Nanobody Mutations Against a Bacterial Response Regulator

The target is a two-component system response regulatory protein from Bacteria: MKILFIEDHPLKQAQINKFVVENFSDCQIESKNSYISGLKELIKNHSNYDVLLLDISMPNYDISSEDSGGDWMPLAGKNILKEMYLRDIPTKAIVVTMHGSFDDGTKITELDSELKKEFSDNYIGYVFYSQLNEDWKDKICQLLKTFEK
The starting binder is a nanobody, with residues in both chains simply counted from the first one shown: QVQLVESGGGLVQAGGSLRLSCAASGRTSSLYAMGWFRQAQGKEREFVATIDLYDGSTYYTNSVKGRFTISRDDATNTVYLQMNSLKPEDTAIYYCAALVAKITGGWDNQEYYAYWGQGTQVTVSS

In silico complex, binder last:
């Protein structure tokens, strides 16, 4: 199973990656840390991946010691799904979020309903991630099992 | 589960050499890269070097370039840090760490590393 993970939060990314490789044999993960780097990877190489793990909010560009990452994009994950739809990219997507609501006031339950309606060919569902509990572990395993070979 | 065990630390005179080893055990097929961080007393933990286990690419912090060499032995799942021309400023606890995913940058950001060893002390005397 080959996974693309578009996520800017280093600790969240590392914890989820650790859990996934420990629970799915023969799993390979590539992580991208911004909207632009994630979108470029999808456009170029989407056929290399079985499933996309996708955060909703992220910076426009990668953050480094020399770059602030540009504008914060509170709905970057929705924009990635929109670009996938417009480009006929068939990759299945699971949203992994730390937030029940976003900077524009949208709630995750409203966003989930919208994504299921507008991007039904790509969007599978979401996982609510928290460092305070382990509920996300069962949910991510449930959603990823359909891609286990 | 992966376990990382460091060895080869000790006391050495300035200008001397040491070789650190990090042996990985468990589900080592999940590892993408292995590397070294160090923490001097009273300082934050800092990046030293990392090696990509697939293509062999190496990355170093500037203060160790030309003096330290990271290498691997695929047969034993072991990564080495050859430390030459040691200085008192190299005195620290050296930690082995591992990545489980390919990342595009941030090799020097400890928060991306999923597994950590317990550390080995290196002391460089003047």
């Amino acid at each position: 199973m080959k996974i693309l993970f578009i996520e800017d939060h280093p600790l969240k990314q590392a914890q989820i990656n650790k859990f996934v490789v420990e629970n799915f044999s023969d799993c390979q993960i590539e992580s991208k840390n911004s909207y632009i780097s994630g979108l470029k990877e999808l456009i170029k190489n989407h056929s290399n991946y079985d499933v996309l793990l996708l955060d909703i909010s992220m910076p426009n560009y990668d953050i480094s010691s020399e770059d602030s990452g540009g504008d914060w994009m509170p709905l970057a994950g929705k924009n990635i799904l929109k670009e996938m739809y417009l480009r006929d990219i068939p990759t299945k997507a699971i949203v992994v979020t730390m937030h029940g609501s976003f900077d524009d006031g949208t709630k995750i339950t409203e966003l989930d309903s919208e994504l299921k309606k507008e991007f039904s060919d790509n969007y599978i569902g979401y996982v609510f991630y928290s460092q305070l509990n382990e509920d996300w572990k069962d949910k991510i395993c449930q959603l990823l099992k359909t891609f286990e070979k | 589960q992966v376990q990382l065990v460091e060895s080869g630390g000790g006391l050495v005179q300035a200008g001397g050499s040491l070789r650190l080893s990090c042996a990985a055990s468990g589900r080592t097929s999940s590892l993408y890269a292995m590397g070294w961080f160090r923490q001097a007393q009273g300082k934050e933990r800092e990046f030293v070097a990392t090696i990509d286990l697939y293509d062999g690419s190496t990355y170093y912090t500037n203060s160790v370039k030309g003096r330290f060499t990271i290498s691997r032995d695929d047969a034993t799942n072991t990564v080495y840090l050859q430390m030459n021309s040691l200085k008192p400023e190299d005195t620290a606890i050296y930690y082995c760490a591992a990545l489980v995913a390919k990342i595009t940058g941030g090799w020097d950001n400890q928060e991306y590393y999923a597994y950590w060893g317990q550390g080995t002390q290196v002391t460089v005397s003047s």

Nothing here was measured in a laboratory: the structures are computed models, and every effect on binding is a model's prediction.

1. Trial 1 puts phenylalanine in place of Tyr115, in the binder's CDR3 loop. Predicted direction for binding to the target: sharply downward. The best design so far remains the starting binder. There, Tyr115 lies against the target's Lys18 and Glu22 and hydrogen-bonds to Glu22. Phenylalanine keeps the aromatic ring but has no hydroxyl, so losing that hydrogen bond is a likely reason for the fall. The model finds no trustworthy placement for this variant, so its new contacts cannot be read.

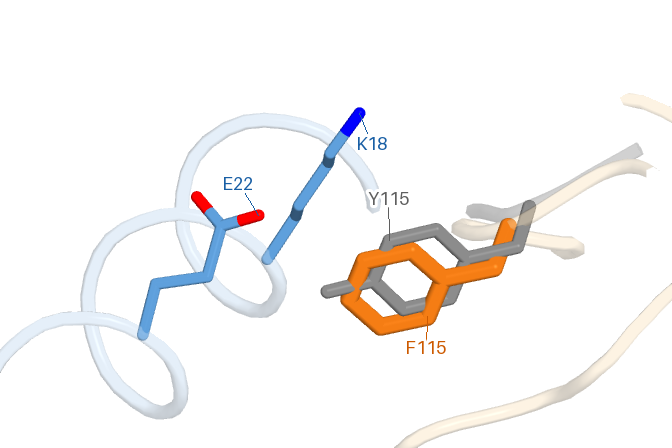
Phenylalanine in place of the binder's Tyr115, with the old side chain in gray, the new one in orange, and the target's Lys18 and Glu22 in blue. Throughout, dashed lines are the polar contacts of just the one model drawn; the text goes by what most predictions agree on, which may be fewer bonds.

2. Trial 2 makes two mutations: leucine in place of Ser30 in CDR1, and threonine in place of Gly105 in CDR3. The predicted grip of this variant on the target tightens, and it becomes the best design so far. Leu30 rests on the target's Val21, as Ser30 did, but offers a larger greasy surface. Gly105 only grazed the target's Asn33, whereas Thr105 hydrogen-bonds to Asn33 and Asp62 and also lies against Asp62. The binder's framework residue Gln1 now touches the target's Glu22. Added side-chain contact may explain the gain, but the trial cannot say which mutation supplies it.

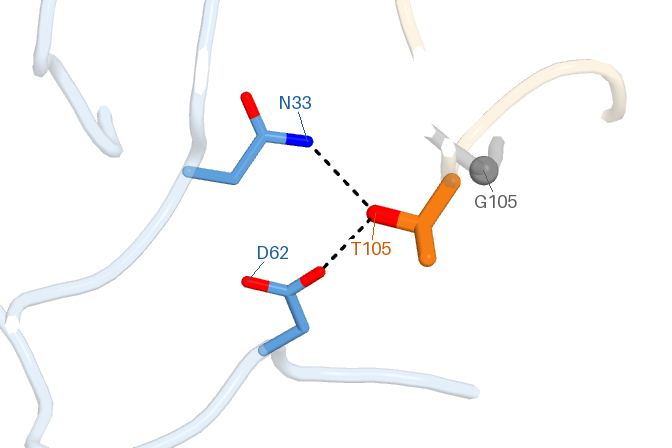
Threonine in place of the binder's Gly105, shown with the target's Asn33 and Asp62.

3. Trial 3 combines glycine in place of Thr105 with phenylalanine in place of Asp108, both in CDR3. If this pair is engineered into the binder, the target is expected to find it much the same partner as before. The best design so far stays as it is. Gly105 gives up the hydrogen bonds to the target's Asn33 and Asp62, and neither Asp108 nor its replacement Phe108 holds a steady contact. The binder's Arg27 does pick up packing against the target's Glu22, which might offset part of the loss. The contacts do not settle why the prediction is level.

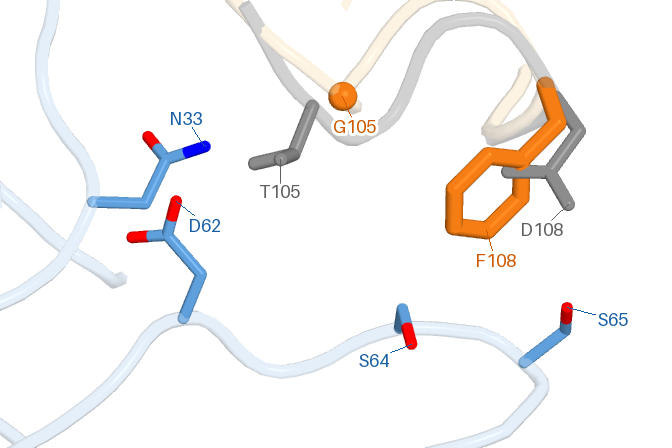
Glycine in place of the binder's Thr105 and phenylalanine in place of Asp108, shown with the target's Asn33, Asp62, Ser64 and Ser65.

4. Trial 4 puts aspartate in place of Thr104 in CDR3. Relative to the best design so far, this mutation likely makes the binder tighter, and the new variant takes over that title. Thr104 makes only glancing contact with the target's Glu30, Ser31, Lys32 and Asp62. Asp104 packs against Lys32 and forms a salt bridge with it. The attraction between opposite charges probably outweighs a drawback, since the new negative charge also sits close to the target's negative Glu30.

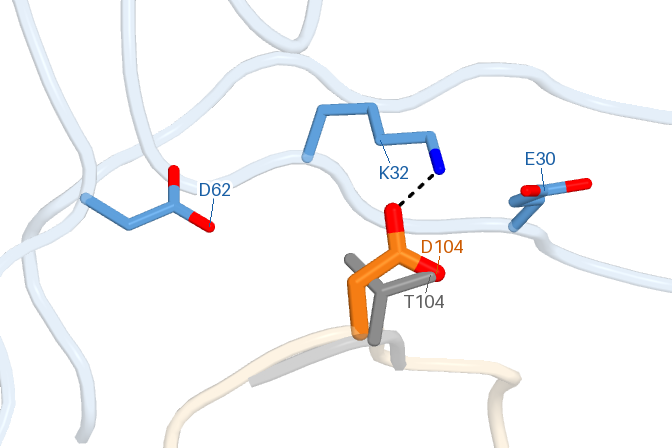
Aspartate in place of the binder's Thr104, shown with the target's Glu30, Lys32 and Asp62.

5. Trial 5 puts phenylalanine in place of Tyr112 in CDR3. Swapped into the best design so far, the change is predicted to impair binding to the target, so it is not kept. Tyr112 lies against the target's Pro10, Gln13 and Asn33, and hydrogen-bonds to Asn33. Phe112 keeps all three packing contacts and loses only the hydrogen bond. The hydroxyl therefore appears to matter here, beyond what the ring provides.

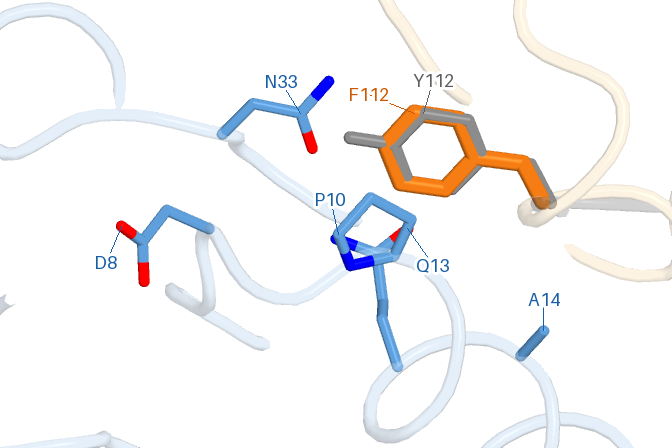
Phenylalanine in place of the binder's Tyr112, shown with the target's Asp8, Pro10, Gln13, Ala14 and Asn33.

6. Trial 6 puts valine in place of Ala114 in CDR3. Predicted direction for binding to the target: upward. This variant becomes the best design so far. Ala114 touches the target's Lys18; the larger Val114 touches Lys18 and also reaches Ala14. Elsewhere, the binder's Tyr112 loses its packing against the target's Asn33. The likeliest reason for the gain is the extra nonpolar surface, which suits a neighbor such as Ala14.

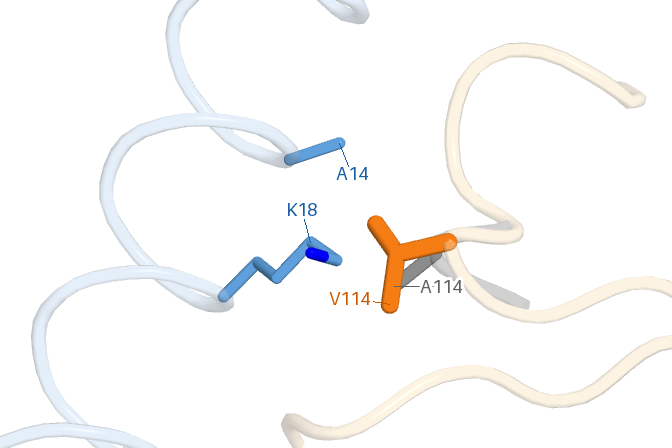
Valine in place of the binder's Ala114, shown with the target's Ala14 and Lys18.

7. Trial 7 returns to Tyr115, this time with arginine in its place. The predicted grip of this variant on the target loosens greatly, and the best design so far is unchanged. In that design, Tyr115 packs against the target's Lys18 and hydrogen-bonds to Glu22. With arginine, the model places the whole binder differently, and Arg115 instead packs against the target's Leu86 and hydrogen-bonds to its backbone. One plausible reason is that arginine brings a positive charge to a spot beside the positive Lys18.

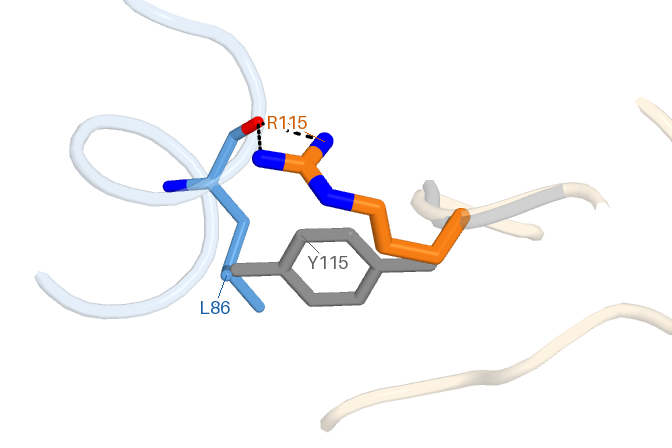
Arginine in place of the binder's Tyr115, with the old binder laid onto the new pose and the target's Leu86 shown.

8. Trial 8 makes two mutations to asparagine, in place of Leu30 in CDR1 and Lys102 in CDR3. If both are engineered into the binder, the target is expected to find it a looser partner, so neither is kept. Asn30 still packs against the target's Val21 and adds a hydrogen bond to its backbone. Asn102 keeps the backbone pairing with the target's Ile29 and Ser31 and hydrogen-bonds to Glu30, but Lys102's salt bridge with Glu30 is gone. Thr105 also loses its hydrogen bond to the target's Asp62. Losing the lysine's charge may be the main cost, though the two mutations are not separated.

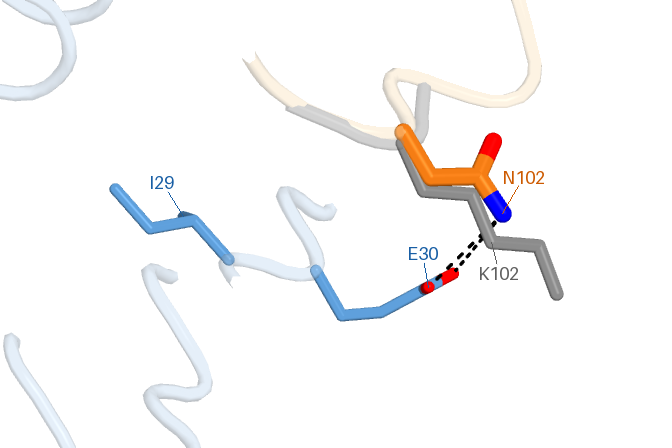
Asparagine in place of the binder's Lys102, shown with the target's Ile29 and Glu30.

9. Trial 9 puts methionine in place of Leu30 in CDR1. Relative to the best design so far, it likely makes the binder neither tighter nor looser, and leucine stays. Leu30 packs against the target's Val21; Met30 does the same and also touches Glu22. Both side chains are nonpolar and similar in size, which probably explains why they look interchangeable.

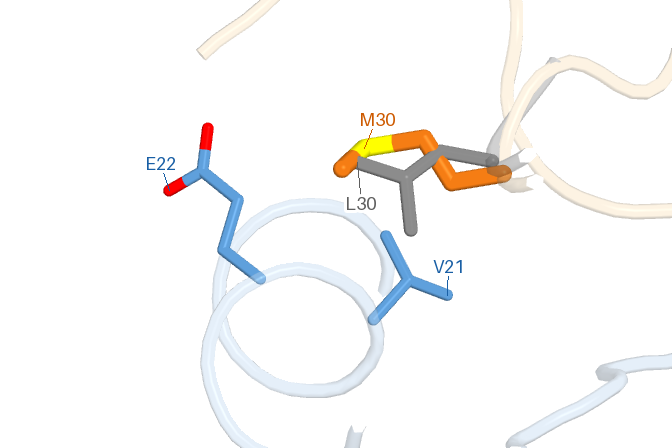
Methionine in place of the binder's Leu30, shown with the target's Val21 and Glu22.

10. Trial 10 puts leucine in place of Glu111 in CDR3. Swapped into the best design so far, the change is not predicted to alter binding to the target appreciably, and the design stands. Glu111 packs against the target's Pro10, and Leu111 does likewise. The glutamate's charge has no partner on the target in this model, so giving it up probably costs little.

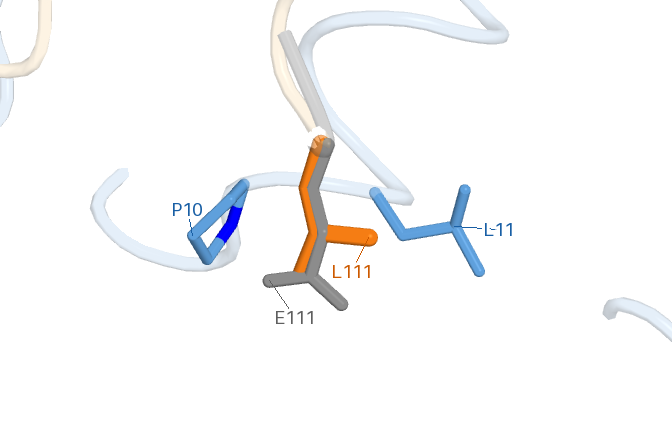
Leucine in place of the binder's Glu111, shown with the target's Pro10 and Leu11.

11. Trial 11 puts phenylalanine in place of Lys102 in CDR3. Predicted direction for binding to the target: steeply downward. The best design so far keeps its lysine. Phe102 retains the backbone hydrogen bonds with the target's Ile29 and Ser31 and still packs against Glu30, but it cannot form the salt bridge that Lys102 makes with Glu30. The binder's Asp104 also moves out of its close approach to Glu30. The missing positive charge is the likely reason for the loss.

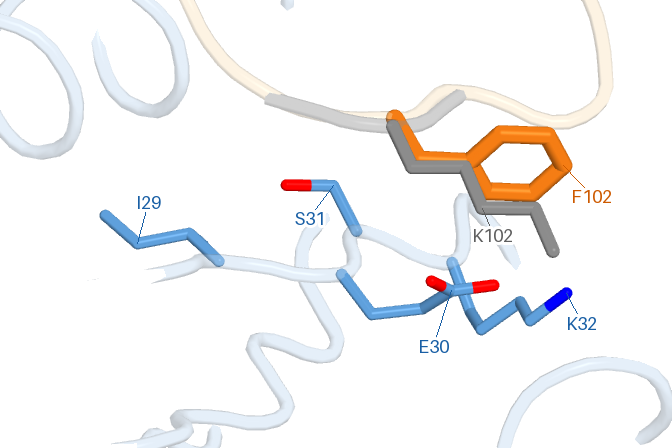
Phenylalanine in place of the binder's Lys102, shown with the target's Ile29, Glu30, Ser31 and Lys32.

12. Trial 12 puts aspartate in place of Thr105 in CDR3. The predicted grip of this variant on the target loosens, and the best design so far holds. Thr105 hydrogen-bonds to the target's Asn33 and Asp62, with a further hydrogen bond from its own backbone to Asn33. Asp105 merely grazes Asn33. Neighboring Asp104 gains hydrogen bonds to the backbone of Asn33 and to the target's Ser37, yet the overall prediction is still worse. Repulsion between Asp105 and the target's Asp62, both negative, is a reasonable explanation.

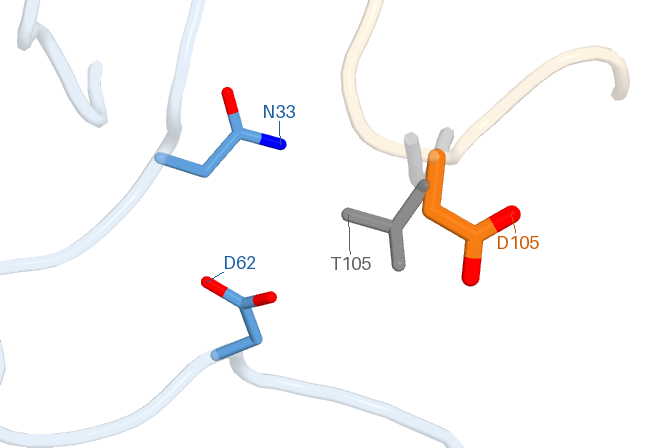
Aspartate in place of the binder's Thr105, shown with the target's Asn33 and Asp62.

13. Trial 13 puts leucine in place of Ile103 in CDR3. If this mutation is engineered into the binder, the target is expected to find it an essentially unchanged partner, so the best design so far remains. Both Ile103 and Leu103 make only marginal contact with the target's Gln13 and Ser31. Exchanging two nonpolar side chains of equal size at such a lightly used position probably has little to act on.

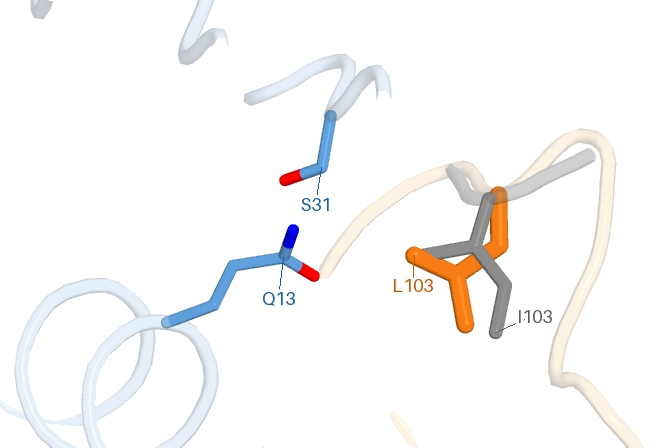
Leucine in place of the binder's Ile103, shown with the target's Gln13 and Ser31.

14. Trial 14 puts glycine in place of Thr105 and alanine in place of Val114, both in CDR3. Relative to the best design so far, the pair likely makes a much looser binder, and it is set aside. Gly105 has no steady contact with the target, while Ala114 keeps Lys18 but loses Ala14. The binder's Glu111 also drops its packing against the target's Pro10, although Asp104 gains a backbone hydrogen bond to Asn33. Lost side-chain contact at both positions may be to blame, but their shares cannot be separated.

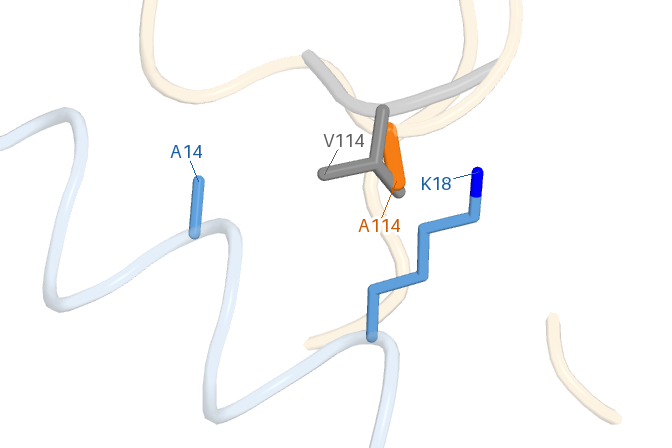
Alanine in place of the binder's Val114, shown with the target's Ala14 and Lys18.

15. Trial 15 puts threonine in place of Val100 in CDR3. Swapped into the best design so far, the change is predicted to impair binding to the target severely, so valine stays. Val100 packs against the target's Asn17 and Val21. Threonine is close to valine in size but carries a polar hydroxyl, which may be poorly suited to a place beside Val21. The model again finds no placement it can trust, so the variant's own contacts offer no check on this idea.

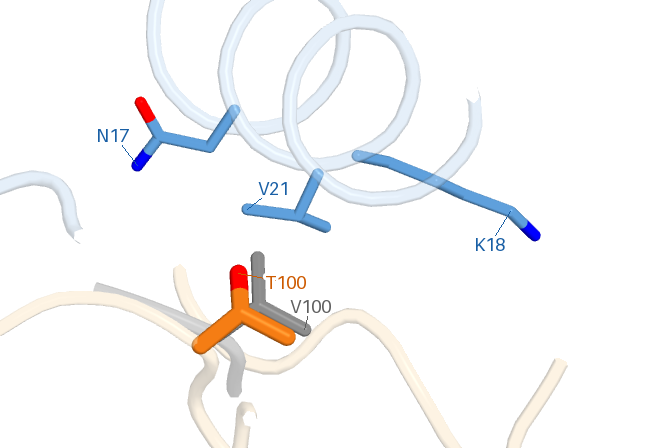
Threonine in place of the binder's Val100, shown with the target's Asn17, Lys18 and Val21.

16. Trial 16 puts phenylalanine in place of Ala101 and glutamine in place of Ile103, both in CDR3. Predicted direction for binding to the target: far downward. The best design so far is unaffected. Phe101 touches more of the target than Ala101 did, adding Ala14 and Ser31 to Asn17 and Ile29, and Gln103 still makes only slight contact. Meanwhile, Thr105 loses its hydrogen bonds to the target's Asn33 and Asp62. The bulky ring may push the loop out of place, although glutamine's part remains unknown.

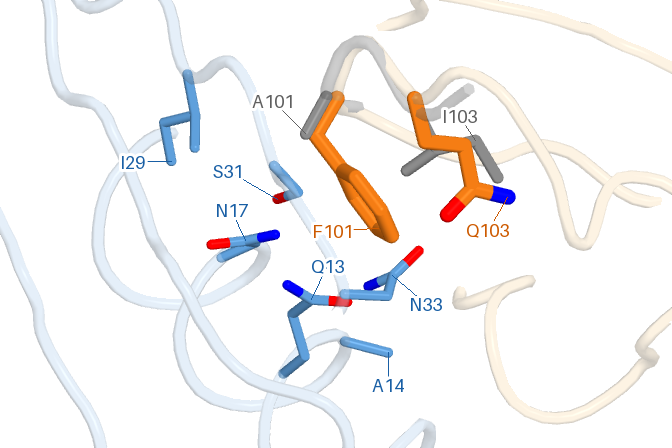
Phenylalanine in place of the binder's Ala101 and glutamine in place of Ile103, shown with the target's Gln13, Ala14, Asn17, Ile29, Ser31 and Asn33.

17. Trial 17 puts proline in place of Arg27 in CDR1 and lysine in place of Asn109 in CDR3. The predicted grip of this variant on the target loosens, and it is not adopted. Arg27 hydrogen-bonds to the backbone of the target's Glu22; Pro27 has no steady contact, and Gln1 loses its packing against Glu22 as well. Lys109 only brushes the target's Pro10 and Ile63. Proline's side chain cannot form the hydrogen bond that arginine's does, a likely part of the loss, but the lysine was not tested alone.

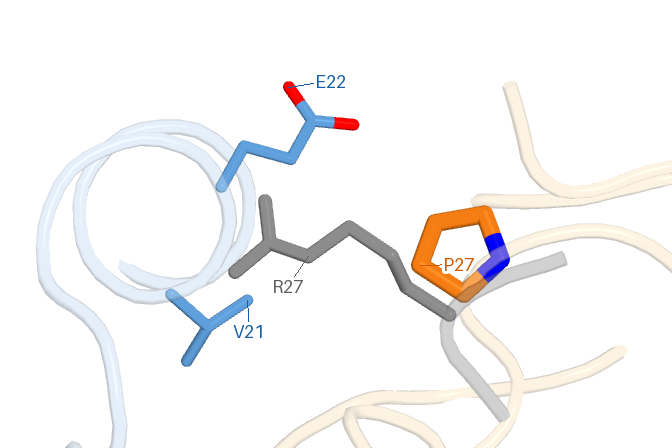
Proline in place of the binder's Arg27, shown with the target's Val21 and Glu22.

The overall best is the variant from trial 6, which carries Leu30, Asp104, Thr105 and Val114 and is predicted to bind far better than the starting nanobody: QVQLVESGGGLVQAGGSLRLSCAASGRTSLLYAMGWFRQAQGKEREFVATIDLYDGSTYYTNSVKGRFTISRDDATNTVYLQMNSLKPEDTAIYYCAALVAKIDTGWDNQEYYVYWGQGTQVTVSS

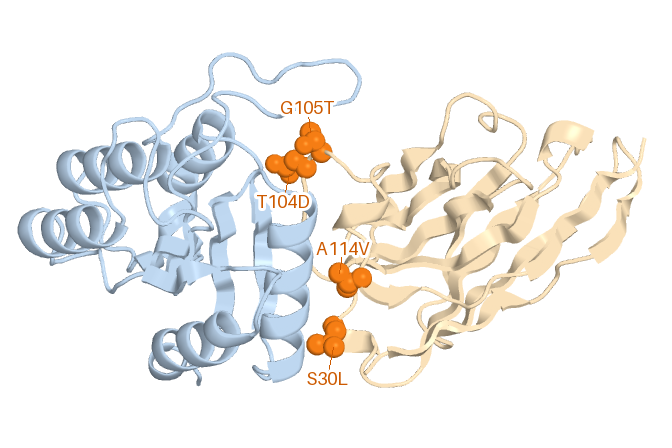
The whole final complex, with the target in pale blue, the binder in pale orange, and the side chains that differ from the start as orange spheres.

What this target wants from a binder

The predictions favor a CDR3 that carries most of the interface, with CDR1 in support. Two tyrosines stand out. Tyr115 serves the target's Lys18 and Glu22, and neither phenylalanine nor arginine replaces it; Tyr112 needs its hydroxyl for Asn33 as well as its ring.

Charge should be matched to the target's strand. A positive side chain at 102 suits Glu30, and a negative one at 104 suits Lys32. At 105, a negative charge near the target's Asp62 is best avoided. Threonine is the better-supported choice there, though the evidence for it over glycine comes only from paired mutations and is mixed.

Against the target's helix, the predictions favor compact nonpolar side chains: valine at 100, and valine over alanine at 114. Position 101 probably wants to stay small, although its one large replacement was tested alongside another mutation. In CDR1, leucine and methionine serve equally well at 30, while arginine at 27 appears useful but was never tested alone.

Positions 103 and 111 look more forgiving, since leucine is tolerated at both. The broader lesson is that more contact is not always better: a side chain must also suit its neighbors' charge, polarity and available space.